The site on this DUF4174 domain-containing protein from Lentimicrobium posed a mixed chemical problem: an exposed strand edge offered backbone hydrogen bonds, while the side chains around it set hydrophobic patches next to acidic ones.

Target sequence: MKALVFVFLIIFYSGMNGIAQNRIQGWNTEKITSIQVELTSPDSETEIYIFNTKQDIDTIISFLKNIDFRELNGNSIDAEVQKNNWKCKIVFQGQRDQVYLYKKSGCVGKTSFLIDDNVIENFRIMVEELLSKAQ

Starting 70-residue minibinder: PTREEILAELREALELYKNGQEEIAREKLKRIMKKFGLSREELKEYVREVAFELMKEYGASAFRVRLPEQ

Here is the predicted structure of the unmutated complex.
Amino acid sequence: MKALVFVFLIIFYSGMNGIAQNRIQGWNTEKITSIQVELTSPDSETEIYIFNTKQDIDTIISFLKNIDFRELNGNSIDAEVQKNNWKCKIVFQGQRDQVYLYKKSGCVGKTSFLIDDNVIENFRIMVEELLSKAQ
Amino acid sequence: PTREEILAELREALELYKNGQEEIAREKLKRIMKKFGLSREELKEYVREVAFELMKEYGASAFRVRLPEQ
């Protein structure tokens, strides 16, 4: 009986995190023909990256599918943290929802979530690697 | 100013990026913003459109544009 309760709690927590994952998991990636990544540094320098190959699109989508989007649960995101850190906006041709990544938070469509602190840096690294291979 | 004029000037600027002339291109983007009174959001939308068309024309798989400072 105790083991069943423990397993049930684990499944319940995974299900809650899966709501945001299911939104991106449910996207029709075959309709996505390009991805625009807009990265803004803490110094307000903005770079726009555009990717239009299936390989690069699939790589970016796979990264996004692996983000642990957690509910805010009443937490607020400090505007000062947002101001002094990297910001990322991701736009898709063929998908209406946009994705935003910040230091501690992200958005999928109009819904905001907490994310791990290292996500935006790892995303930036991946984007730079994709660009360097396309040169 | 017409949309066509804005896109034509942006195309010239993005051609400079493609040719590796980033600082000249970045200065041209600044002049385009001032000439047409574009906000940064308007500039981003136009740049996205022009870059996508250039990538199709040249067969490029990826493209990067560094916007002017605010």

All structures and outcomes described here were computed, not measured, and real binding may differ.

Initially, binder residues 61 to 67 paired with the target's edge from Thr46 to Asn52, and the binder's third helix lay across the adjoining sheet. Each mutation was made in the working design, the best up to that point, and judged against it.

The first design changed methionine 55 to leucine in the third helix, where the methionine rested against the target's Ile50 and Asn52. The prediction was about level, and methionine stayed. Leucine reached the same residues, which suggested that one sizeable hydrophobic side chain could stand in for another.

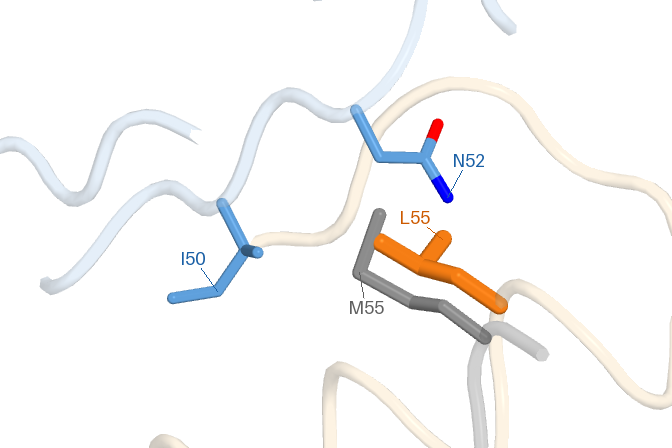
Methionine 55 to leucine beside target Ile50 and Asn52, with the old side chain gray, the new one orange and target residues blue. Each close-up shows one of several predicted models, with close polar atoms joined by dashes; only those that persist from model to model count as bonds in the text.

In the loop after that helix, alanine 60 to isoleucine replaced a residue whose backbone hydrogen-bonded to target Asn52. This came out far ahead in the prediction and became the working design. Ile60 only grazed Asn52, and the hydrogen bond was gone, as was one between binder Arg48 and target Gln36. The contacts did not explain the gain, though a branched side chain may have restricted the loop's shape.

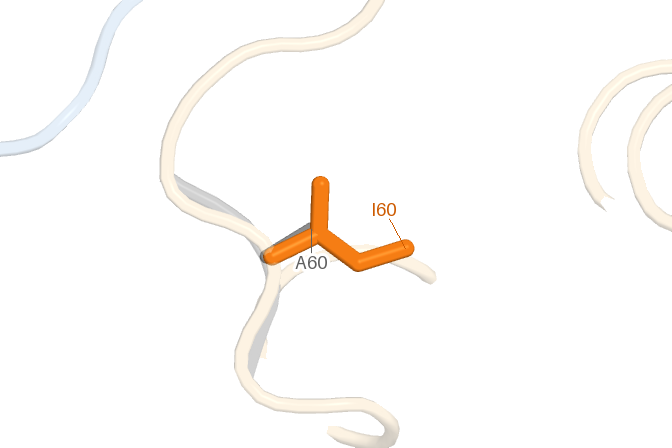
Alanine 60 to isoleucine, with no target residue near enough to draw.

Phenylalanine 52 to leucine removed a ring on the third helix that merely brushed the target's Ser34 and Asn52. The result was a far better predicted binder, and Leu52 joined Ile60 in the working design. Leucine settled against target Ile50, probably because a smaller aliphatic side chain could fit a hydrophobic spot that the rigid ring had missed.

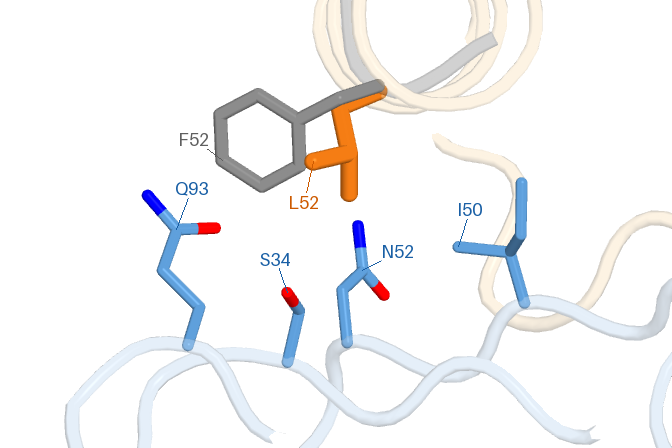
Phenylalanine 52 to leucine, with target Ser34, Ile50, Asn52 and Gln93.

Earlier in the helix, lysine 44 to histidine altered a residue that lay against target Ile48 and Glu38 and formed a salt bridge with the latter. It came out behind in the prediction and was dropped. Histidine kept both neighbours but offered Glu38 only a hydrogen bond. Being mostly uncharged, it was presumably a poorer partner for the carboxylate.

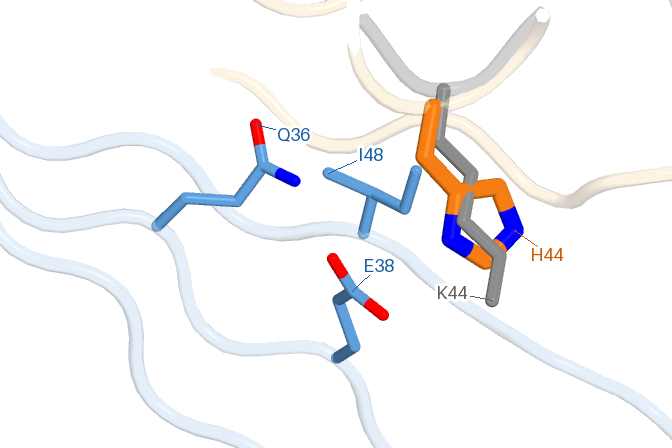
Lysine 44 to histidine, with target Gln36, Glu38 and Ile48.

Valine 47 to isoleucine enlarged a third-helix residue at the fringe of target Ile50. Predicted binding hardly moved, so valine remained. Isoleucine also just skimmed Ile50, its extra carbon apparently adding no useful packing.

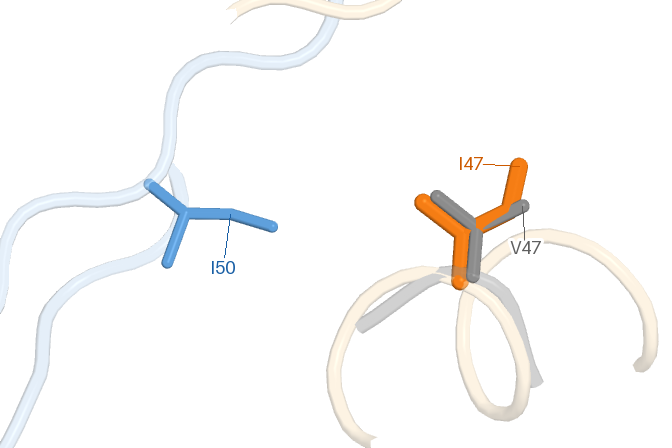
Valine 47 to isoleucine near target Ile50.

At the binder's amino terminus, proline 1 to serine changed a residue with no lasting hold on the target. The two designs were about even in the prediction, and proline was retained. Serine made no consistent contact either, as might be expected outside the interface.

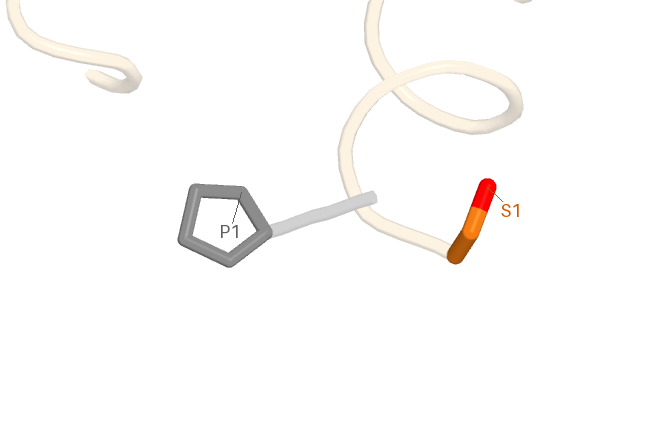
Proline 1 to serine, with the old binder laid onto the new pose and no target residue close enough to show.

On the binder's strand, alanine 62 to threonine replaced a methyl group tucked against the target's Phe51 and Leu131. This was a much poorer predicted binder and was discarded. Threonine touched the same pair, but binder Arg64 lost its salt bridge to target Glu128. A branch so near the backbone, carrying a hydroxyl, may have sat awkwardly against these hydrophobic neighbours.

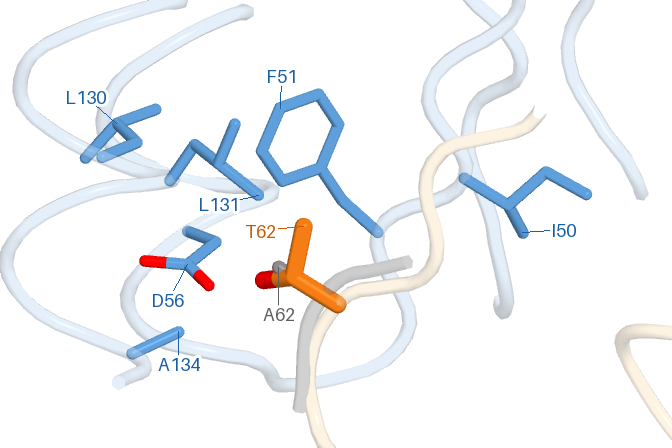
Alanine 62 to threonine among target residues including Phe51, Leu131 and Ala134.

Arginine 64 to tryptophan changed the strand residue that lay on target Tyr49 and Leu131 and paired with Glu128. The prediction showed no real difference, and arginine stayed. Tryptophan gave up the salt bridge but covered target Glu47 as well as Tyr49 and Leu131, so broader packing may have offset the lost charge pair.

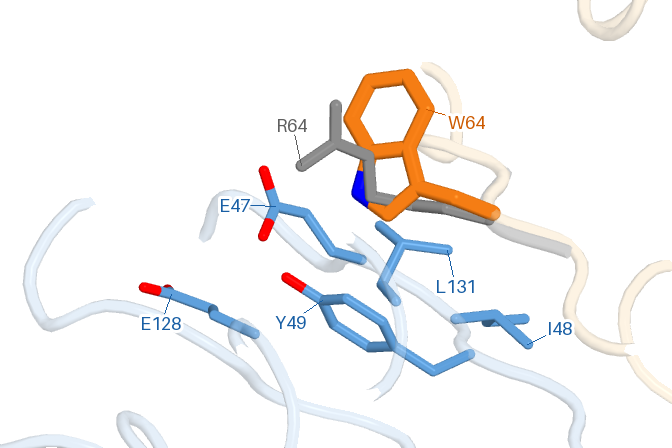
Arginine 64 to tryptophan, with target Glu47, Ile48, Tyr49, Glu128 and Leu131.

Alanine 62 to tryptophan put a large ring where the methyl had met target Phe51 and Leu131. It came out roughly level in the prediction and was not adopted. Tryptophan kept those contacts and reached target Lys133 and Gln135, with hydrogen bonds to both, while binder Arg64 lost its hold on Glu128 and Leu131. The gains and losses plausibly cancelled. Unlike threonine, tryptophan does not branch at its first side-chain carbon, which may have let its bulk point clear.

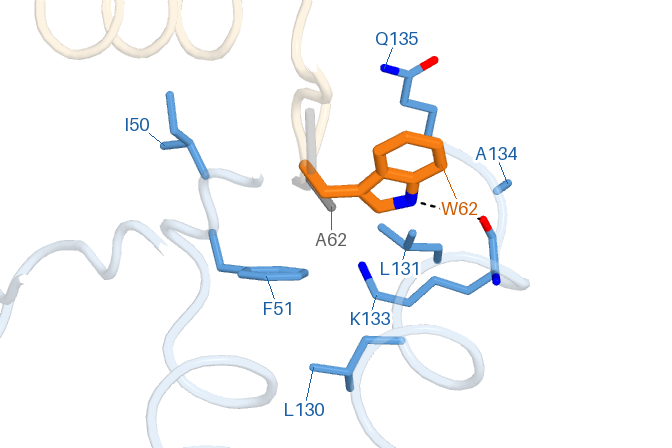
Alanine 62 to tryptophan, with target residues including Phe51, Leu131, Lys133 and Gln135.

Methionine 55 to serine shortened a helix side chain that by then spanned the target's Ile50, Phe51 and Asn52. The design fell far behind in the prediction, and methionine was kept. Serine made only a hydrogen bond to Asn52. Binder Lys44, Leu52 and Ala62 also lost their packing against target Ile48, Ile50 and Leu131, respectively. Binder Arg48 picked up target Ile48 and a salt bridge to Glu38, but came near the like-charged Lys89. Since leucine had been tolerated here, the likely cost was the loss of hydrophobic bulk.

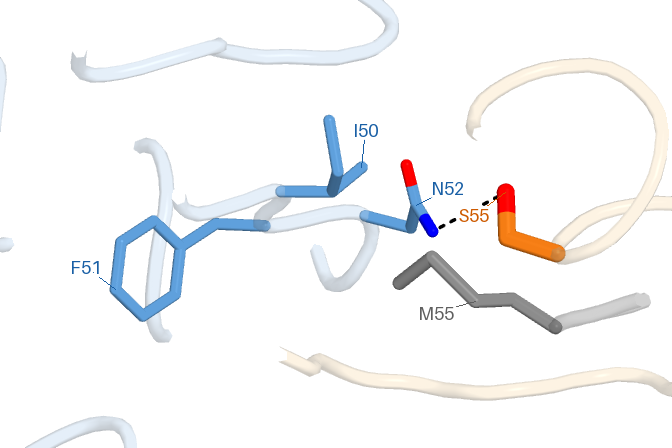
Methionine 55 to serine, with target Ile50, Phe51 and Asn52.

Methionine 55 to glycine removed that same side chain from target Ile50, Phe51 and Asn52 altogether. It too was a far poorer predicted binder and was set aside. Glycine scarcely reached Asn52, and binder Ala62 lost target Leu131, although binder Ser61 gained contact with target Thr53. Missing hydrophobic cover again seemed responsible, perhaps compounded by glycine's tendency to loosen helices.

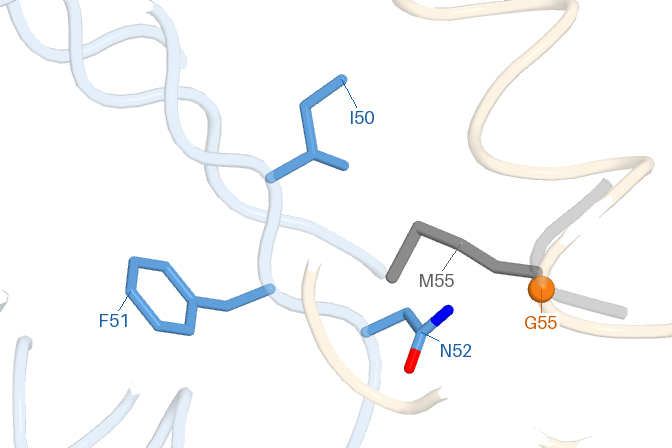
Methionine 55 to glycine, with target Ile50, Phe51 and Asn52.

Just past the binder's strand, leucine 67 to isoleucine reshaped a residue that leaned on target Thr46 and Ile48 and shared a backbone hydrogen bond with Thr46. The prediction put it behind the working design, which kept leucine. Isoleucine preserved the hydrogen bond and the Ile48 contact but no longer packed against Thr46, suggesting that the position of the branch mattered even at equal size.

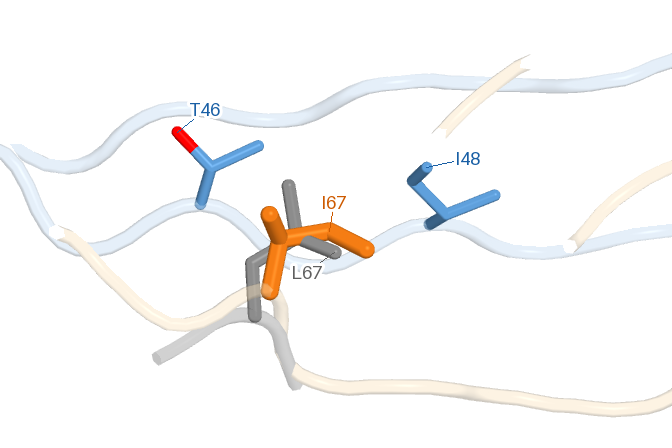
Leucine 67 to isoleucine beside target Thr46 and Ile48.

Lysine 44 to glutamine put a neutral amide in place of the side chain that crossed target Ile48 and paired with Glu38. This came out far behind in the prediction, so lysine remained. Glutamine still touched Ile48 but lost Glu38. Histidine had kept a hydrogen bond there and cost less, which pointed to engagement of Glu38 as this position's main job.

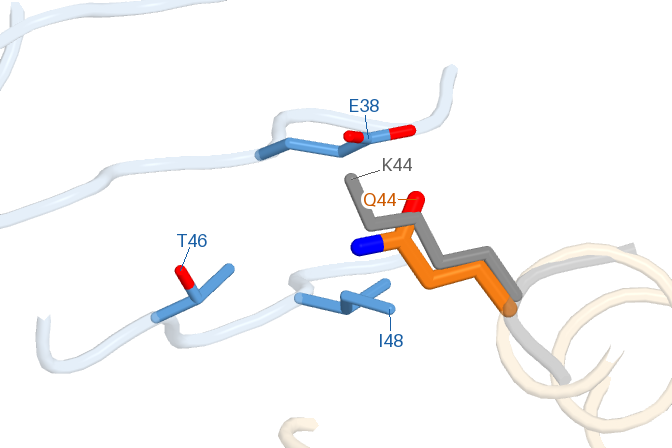
Lysine 44 to glutamine, with target Glu38, Thr46 and Ile48.

Alanine 62 to glycine took away the strand methyl that contacted target Phe51 and Leu131. Predicted binding was essentially unchanged, and alanine stayed. Glycine made only glancing contact with these and nearby residues. The methyl therefore seemed to contribute little, and threonine's penalty looked more like a matter of shape or polarity than of size.

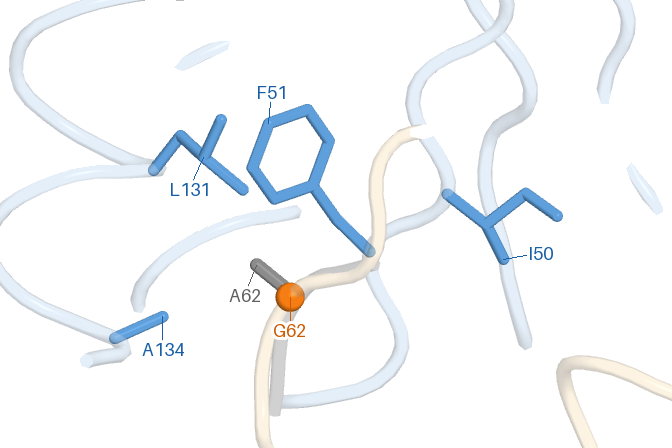
Alanine 62 to glycine, with target Ile50, Phe51, Leu131 and Ala134.

Arginine 48 to glutamate reversed the charge of a third-helix residue resting on target Gln36. It gave a poorer predicted binder and was not carried forward. Glutamate still lay against Gln36, so direct contacts offered no explanation. Longer-range repulsion from acidic target residues such as Glu38 was one possibility.

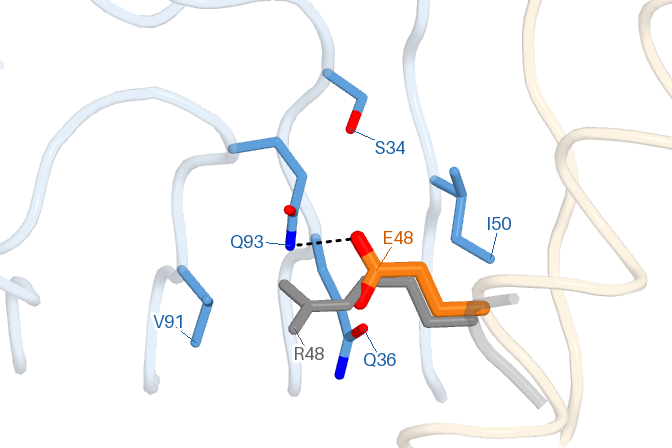
Arginine 48 to glutamate, with target Ser34, Gln36, Ile50, Val91 and Gln93.

Leucine 67 to tyrosine brought an aromatic ring to the spot where leucine sat on target Thr46 and Ile48. The design trailed by a wide margin in the prediction and was dropped. Like isoleucine, tyrosine kept the backbone hydrogen bond and Ile48 but lost the packing against Thr46. Binder Glu41 also came close to target Glu38. A poorly fitting ring, together with that meeting of negative charges, may explain the larger penalty.

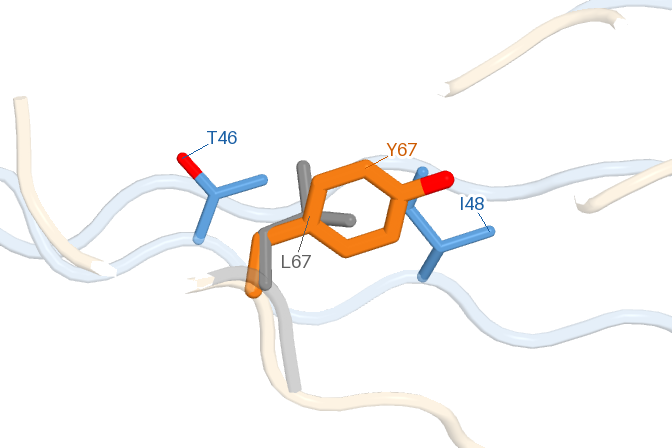
Leucine 67 to tyrosine beside target Thr46 and Ile48.

In the loop leading into the strand, serine 61 to arginine changed a residue whose backbone hydrogen-bonded to that of target Asn52. It came out neither ahead nor behind in the prediction, leaving serine in place. Arginine lost that bond but lay along target Thr53, Asp56 and Ala134 and formed a salt bridge with Asp56, apparently an even trade.

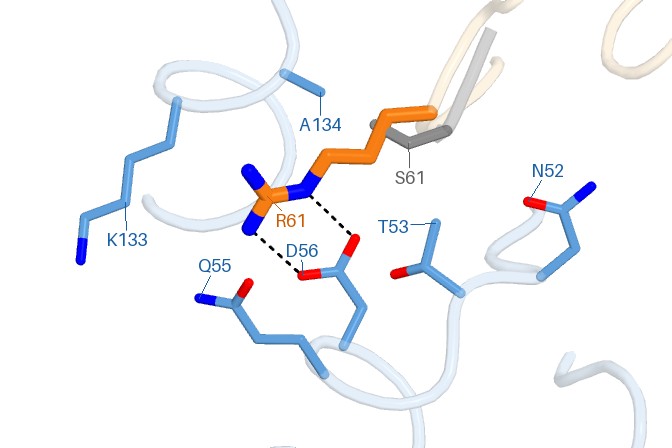
Serine 61 to arginine, with target residues including Asn52, Thr53, Asp56 and Ala134.

The best design overall carried alanine 60 to isoleucine and phenylalanine 52 to leucine. It was a far better predicted binder than the start, and its interface was modelled with confidence.

Final sequence: PTREEILAELREALELYKNGQEEIAREKLKRIMKKFGLSREELKEYVREVALELMKEYGISAFRVRLPEQ

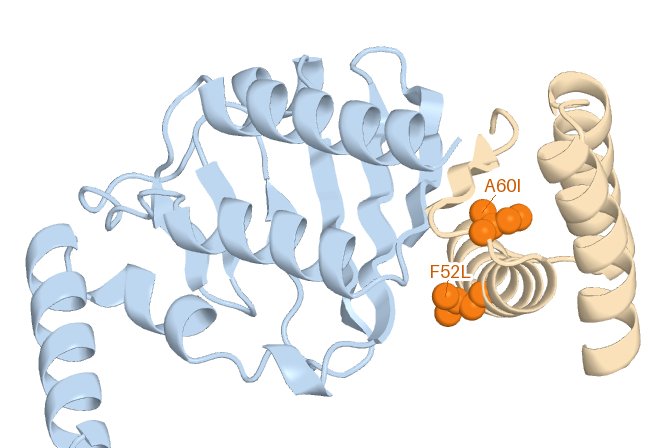
The final complex, with the target pale blue, the binder pale orange and the changed side chains, Ile60 and Leu52, as orange spheres.

The predictions favored a binder that paired its backbone with the target's edge at Thr46, Ile48, Ile50 and Asn52 and covered the neighbouring hydrophobic surface with well-fitted aliphatic side chains. On the binder, that meant leucine at 52 and methionine at 55 over target Ile50, with leucine an even substitute at 55 in the starting design, and leucine at 67 against target Thr46 and Ile48. Isoleucine was strongly preferred to alanine at binder position 60, for reasons the contacts left open. Positive charge was favored on the helix, with Lys44 pairing with target Glu38 and arginine preferred to glutamate at 48.

Binder positions 1, 47, 61 and 64 each tolerated the one substitution tried, and 62 accepted glycine or tryptophan, so extra contacts alone did not ensure better predicted binding. The changes the predictions argued against were serine or glycine at 55, histidine or glutamine at 44, glutamate at 48, threonine at 62, and isoleucine or tyrosine at 67.